Biochemist: The target is a bacterial CYTH domain-containing protein: MPNTFDAVPEGAHERSTAFLAVDAPQERLEQVMDEAGLHRGSLREQDGYTIPFREGGVLRIRVVEGDDQGRTGLEFTADGPTVERLEHIKQVAGEEVGASLGRSESLTWQPVD

The starting binder is a nanobody: QVQLQESGGGLVQAGGSLRLSCAASGRIDDDYYVGWFRQAPGKEREFVAAVVVADGTIYYADSVKGRFTISRDNAKNTVFLQMNSLKPEDTAVYYCAGLELYDGSGGGTGEDYWGKGTQVTVSS

In silico complex, binder last:
């Protein structure tokens, strides 16, 4: 029998991504994590961090160095179990990036379907 | 207050399997996740797999997806890591940990719980 229970909370309307071009993204990511106090509760991976939120959802930050489009910087992925939680995670990410990298930069989010 | 005890490590050939267990001495709070981290010699400790205590949401590191499975028993005081299709790159000390979830503001001050680690060695 086919399994039709694949409604994982990775649904299209609850996920967004953003990219921020920065030099030396690995060092810059550590600065963001340190200054924002995000290390507590974070899950360190080989190329970034995964940060599960207490009230639901997750923020993923990945270092990108020379992808297929030649980009160098930080890729953010925000997942929320609801639109409200997704928007909260995006707000936290934007505030922490602004505090760390200066207020002239903001994240531009694209929904993922 | 909570103590974590890992078991199940050992030597295995590439392509083999191992199952790690993590027994907790008491209940871990709903504001936590419990999971597995690993550290190879000369490398930073890295995340492997975790389960959120409150709702059972599971996260895997990209490097282990499809090969490792985290699970809990009915008592929820024991967490398991089934490791299949092992590679030499999986060689590390594996730690069980209970860590507080991020609260959106950095305000949480709950205690971190770490086991002493169990060695996994994958030979080619």
């Amino acid at each position: 029998m086919p399994n039709t229970f694949d409604a994982v909370p990775e649904g299209a309307h609850e996920r967004s991504t953003a990219f921020l071009a920065v030099d030396a993204p690995q060092e810059r990511l550590e600065q963001v994590m340190d200054e924002a106090g995000l290390h507590r509760g974070s899950l360190r991976e080989q190329d970034g961090y995964t940060i599960p939120f207490r009230e639901g959802g997750v923020l993923r930050i990945r270092v990108v160095e020379g992808d297929d489009q030649g980009r160098t910087g930080l890729e953010f992925t925000a997942d929320g179990p609801t639109v409200e939680r997704l928007e909260h995670i995006k707000q936290v990410a934007g505030e922490e990036v602004g505090a760390s990298l200066g207020r002239s930069e903001s994240l531009t989010w694209q929904p993922v379907d | 207050q909570v103590q974590l005890q890992e078991s199940g490590g050992g030597l295995v050939q590439a392509g083999g399997s191992l199952r790690l267990s993590c027994a907790a001495s008491g209940r871990i709070d709903d504001d936590y996740y419990v999971g597995w981290f690993r550290q190879a010699p000369g490398k930073e400790r890295e995340f492997v797999a975790a389960v959120v205590v409150a709702d059972g949401t599971i996260y895997y590191a990209d490097s282990v997806k499809g090969r490792f499975t985290i699970s809990r028993d009915n008592a929820k005081n024991t967490v398991f890591l089934q490791m299949n299709s092992l590679k030499p790159e999986d060689t590390a000390v594996y730690y069980c940990a209970g860590l507080e979830l991020y609260d959106g503001s950095g305000g949480g001050t709950g205690e971190d719980y770490w086991g002493k680690g169990t060695q996994v060695t994958v030979s080619s």

How does it sit?

Structural biologist: Every structure and binding effect here is a computational prediction, not a measurement. Numbering runs sequentially along each chain. In the binder's CDR3, Y102 nestles among target L38, I51, F53 and V92, L101 rests on target P52 and R54, and E100 and D112 form salt bridges with target R54 and R40, respectively. In CDR1, D31 pairs with target R54 and Y33 covers target G41 and L43. The framework contributes too, including Y59 against target P52 and V58.

Biochemist: Should Y102E with D112L be considered a gain-of-binding variant?

Structural biologist: No, predicted binding falls steeply, so the start remains our reference, the best design so far. No reliable pose emerges. Plausibly, glutamate is ill suited to the tyrosine's hydrophobic surroundings, and leucine cannot keep the salt bridge to target R40.

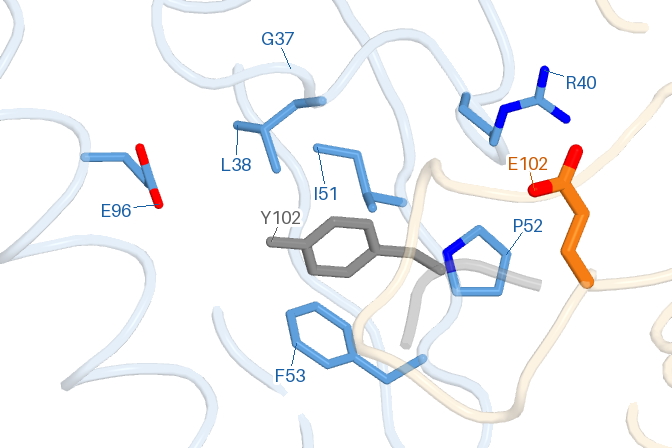
Y102E is laid onto the earlier pose, with the old side chain gray, the new orange, and target residues including L38, I51 and F53 blue. Each close-up shows one of several predicted models, with close polar atoms joined by dashes; the description keeps to bonds found in a majority of the models.

Biochemist: Does combining D31F, Y102S and D112L reduce binding?

Structural biologist: Yes, the predicted reduction is large. The new contacts are uncertain, but the mutations remove the acids that paired with target R54 and R40, and serine is probably too small to fill the tyrosine's place.

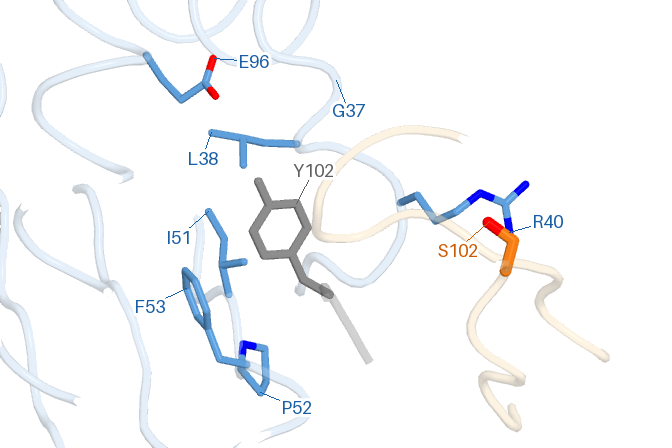
Y102S is laid onto the earlier pose beside target L38, I51 and F53.

Biochemist: Imagine changing the reference only by Y59R, L101Y and D103A. How would affinity compare?

Structural biologist: Expected affinity is far lower, and the binder cannot be placed dependably. Its Y59 and L101 both leaned on target P52, while D103 only grazed target R54. Added charge at 59 or bulk at 101 could disturb that packing.

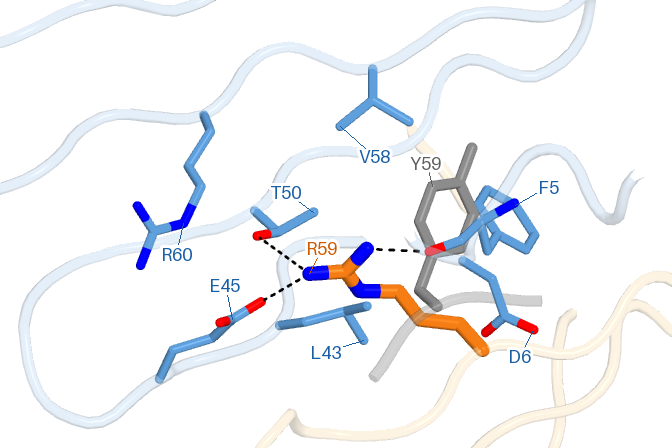
Y59R appears with target T50, V58 and R60.

Biochemist: How do Y102E, D103E and T109V look for binding?

Structural biologist: Poor; modelled binding deteriorates sharply, leaving no trustworthy pose. Binder D103 and T109 hardly reached the target, so I suspect the charge replacing the ring at 102, although this round does not isolate it.

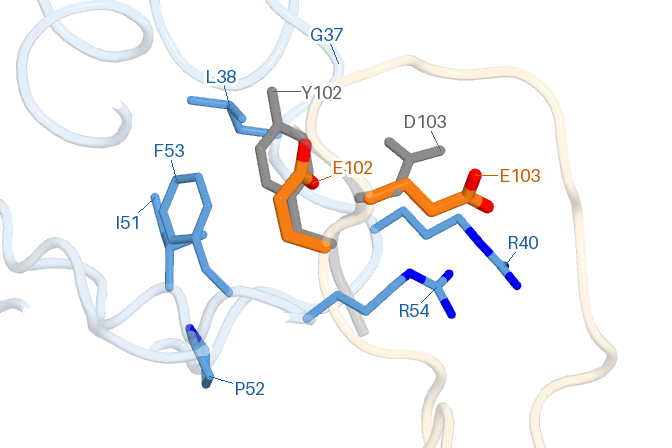
Y102E and D103E appear with target I51, F53 and R54.

Biochemist: Could G108S with D112E cost the binder some grip?

Structural biologist: No, the predicted grip stays about the same, and the reference stands. Binder S108 now lies against target R40 and hydrogen-bonds to it, where glycine only brushed it, while E112 loses the salt bridge to that arginine. The effects may cancel.

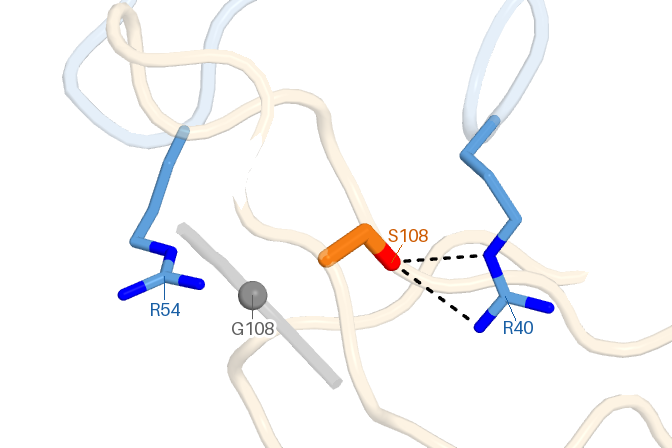
G108S is shown with target R40 and R54.

Biochemist: Is the L101A, Y102H, D112Q variant likely to gain or lose affinity?

Structural biologist: Likely to lose a great deal. Its placement is unresolved, but alanine offers target P52 less surface, histidine is smaller and more polar than tyrosine, and glutamine lacks the charge that attracted target R40.

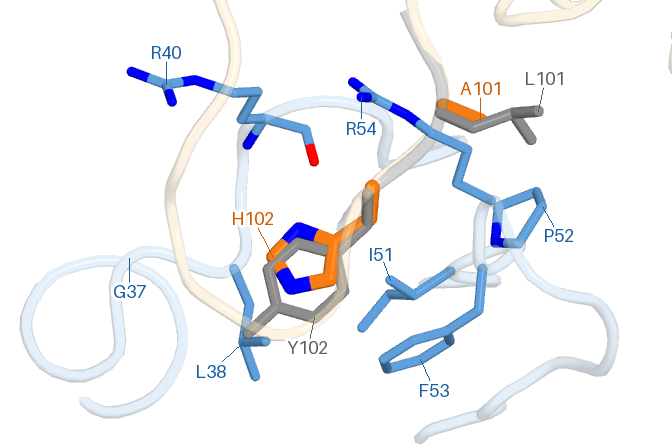
Y102H and L101A are shown with target I51, P52, F53 and R54.

Biochemist: Should Y102W with G110H count as a gain of binding?

Structural biologist: No, it is predicted to lose binding. Binder W102 touches the same hydrophobic residues but drops the backbone hydrogen bond to target P52, and binder E44 leaves target R44. H110 keeps glycine's backbone bond to target R40. The larger ring may fit less comfortably, though either mutation could be responsible.

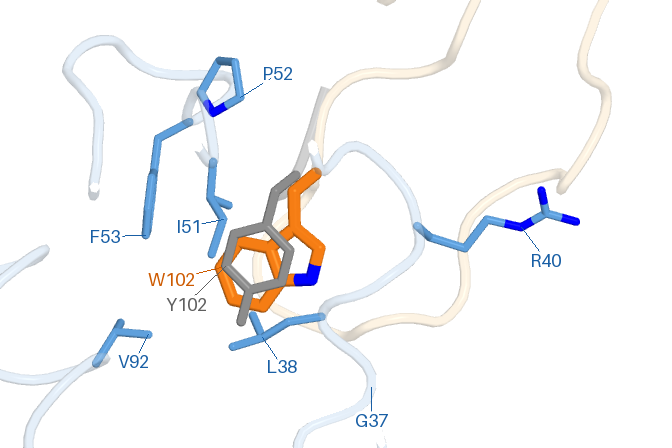
Y102W is drawn with target L38, I51, F53 and V92.

Biochemist: Does combining Y33V, Y102F and S105R reduce binding?

Structural biologist: No, predicted binding increases, and this becomes the reference. Binder F102 keeps the hydrophobic contacts and also touches target R40, though its backbone bond to target P52 goes. V33 gives up tyrosine's hydrogen bonds to the target backbone at G41 and S42, and R105 finds no lasting partner. Elsewhere, binder Y59 reaches target T50 and binder L99 reaches target G41, while G110 releases target R40. A smaller residue at 33 might let the binder settle differently, but the contacts single out no cause.

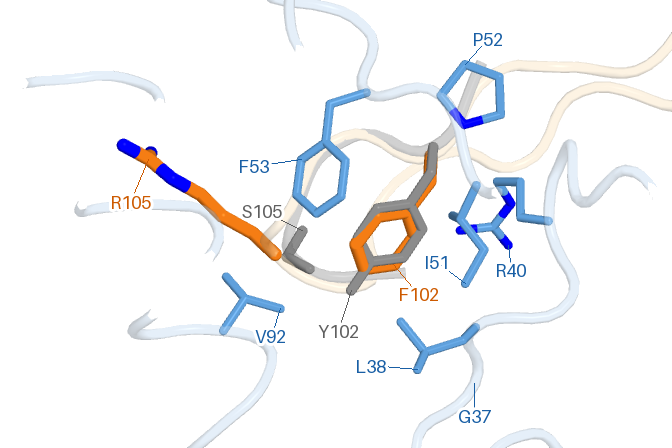
Y102F and S105R are drawn with target L38, R40, I51 and F53.

Biochemist: Suppose this reference gains L101Q, G107Q and G108D. How would affinity compare?

Structural biologist: Predicted affinity is lower. Binder Q101 hydrogen-bonds to the backbone of target F53 but abandons leucine's packing against target P52. D108 loses glycine's backbone bond to target R40, which Q107 merely skims. The new polar contact apparently fails to compensate.

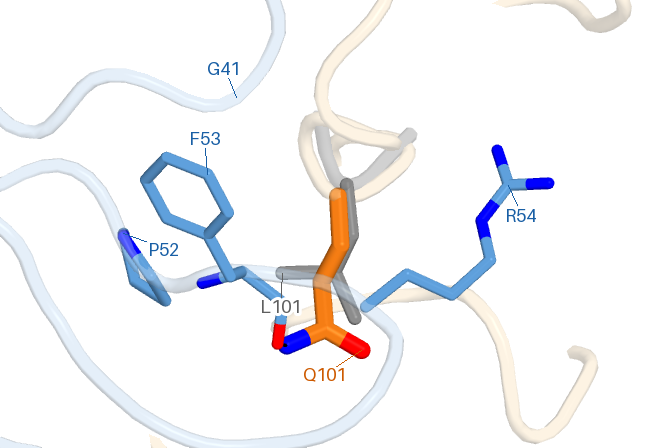
L101Q appears with target P52, F53 and R54.

Biochemist: How does E100Y with L101F look?

Structural biologist: Very poor; computed binding drops heavily. Binder Y100 trades the salt bridge to target R54 for a hydrogen bond and rests on target R40. F101 adds contact with target F53, but both it and F102 lose backbone bonds to target R54. Extra aromatic surface seems a weak substitute for holding that arginine.

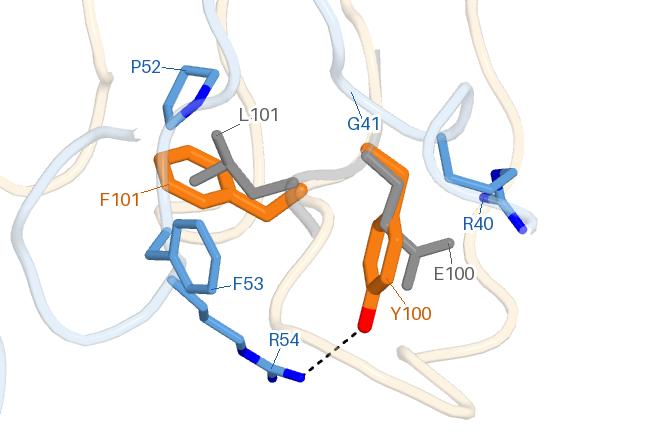
L101F and E100Y appear with target R40, P52, F53 and R54.

Biochemist: Could D31W with E100W cost some grip?

Structural biologist: Yes, the modelled grip loosens greatly. Binder W31 lies against target R54 as aspartate did, but W100 scarcely engages, losing the salt bridge to target R54 and the backbone bond to target G41. That again suggests the acid at 100 matters.

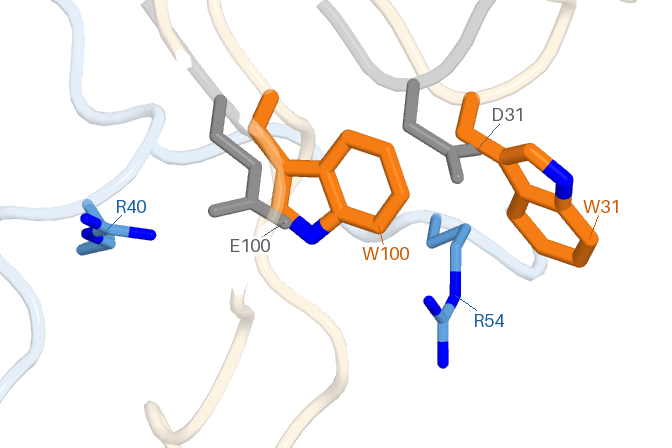
E100W and D31W are shown with target R40 and R54.

Biochemist: Assess Y59N, E100D and L101V: a gain or a loss?

Structural biologist: A large loss of affinity is expected, with no credible pose to inspect. Each side chain shrinks, so packing around target P52 may thin out, and aspartate, despite keeping the charge, may fall short of target R54.

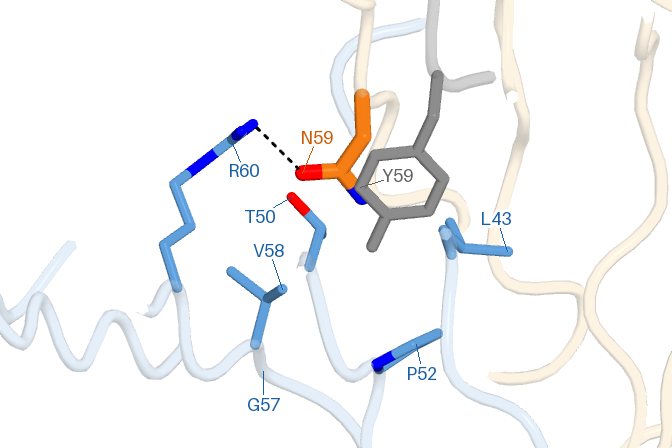
Y59N is shown with target L43, T50, P52 and V58.

Biochemist: Is Y59N with G106D and G107E a gain-of-binding variant?

Structural biologist: No, predicted binding is far weaker. Binder Y59 covered target L43, T50, P52 and V58, whereas asparagine only grazes that surface. The pose moves, and binder E100 loses its salt bridge to target R54. Binder D106 meets target G37 and E107 makes a backbone bond to target R40, apparently too little to offset those losses.

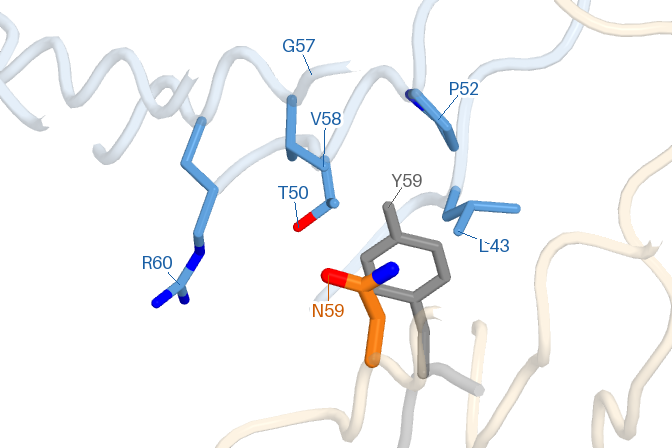
Y59N is drawn with target T50, P52, V58 and R60.

Biochemist: Does D31R with L101Q reduce binding?

Structural biologist: Yes, the prediction is weaker binding. Binder Q101 again exchanges packing on target P52 for a bond to the target's F53 backbone. Binder R31 still touches target R54, but brings like charges together, which may also hurt.

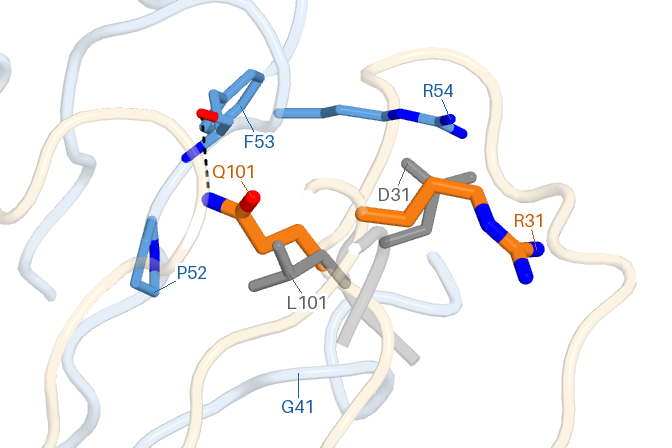
L101Q and D31R are drawn with target P52, F53 and R54.

Biochemist: Imagine only L101G and G108A differ from the reference. How would affinity compare?

Structural biologist: It is predicted to be much lower, and the pose is uncertain. Glycine removes the side chain that rested on target P52 and R54 and may loosen the loop. Alanine could also disturb the backbone bond from binder position 108 to target R40.

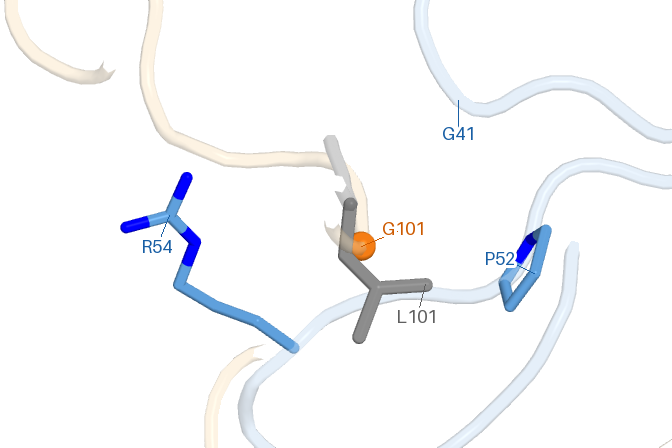
L101G appears with target G41, P52 and R54.

Biochemist: How does V33L with F102Y look?

Structural biologist: Promising: predicted binding improves, and both mutations carry forward. Binder L33 reaches target L43, whereas valine only brushed target G41. Y102 keeps the hydrophobic contacts but no longer leans on target R40, and binder G110 regains its backbone bond to that arginine. Binder E44 loses a salt bridge to target R44, and Y59 leaves target L43 and T50. Leucine's longer reach is a plausible explanation, though the mutations arrive together.

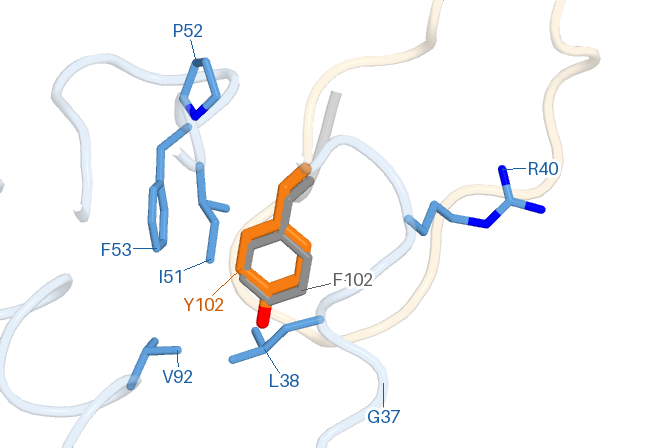
F102Y appears with target L38, I51, F53 and V92.

Biochemist: Which design is best overall?

Structural biologist: That one, predicted to bind far better than the start, with a confidently modelled interface. Its net mutations are Y33L and S105R: QVQLQESGGGLVQAGGSLRLSCAASGRIDDDYLVGWFRQAPGKEREFVAAVVVADGTIYYADSVKGRFTISRDNAKNTVFLQMNSLKPEDTAVYYCAGLELYDGRGGGTGEDYWGKGTQVTVSS

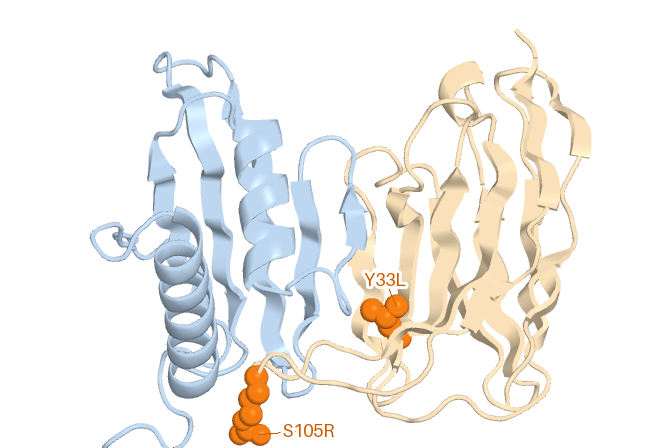
The final complex shows the target pale blue, the binder pale orange, and side chains differing from the start as orange spheres.

Biochemist: What does this target want from a binder?

Structural biologist: The predictions favor tyrosine or phenylalanine at binder 102 against target L38, I51, F53 and V92, leucine at 101 and tyrosine at 59 around target P52, and glutamate at 100 pairing with target R40 and R54. They favor leucine at 33 against target L43, alongside binder R105, whose role the contacts leave unexplained. The unvaried framework adds support: F37 and F47 on target L43, and D62 paired with target R62.

They disfavor small, acidic or more polar replacements at binder 102, and possibly tryptophan, as well as shrinking 101 or making it polar, losing the ring at 59, and putting aromatics at 100 or 101. Since every round combines mutations, each preference remains an inference.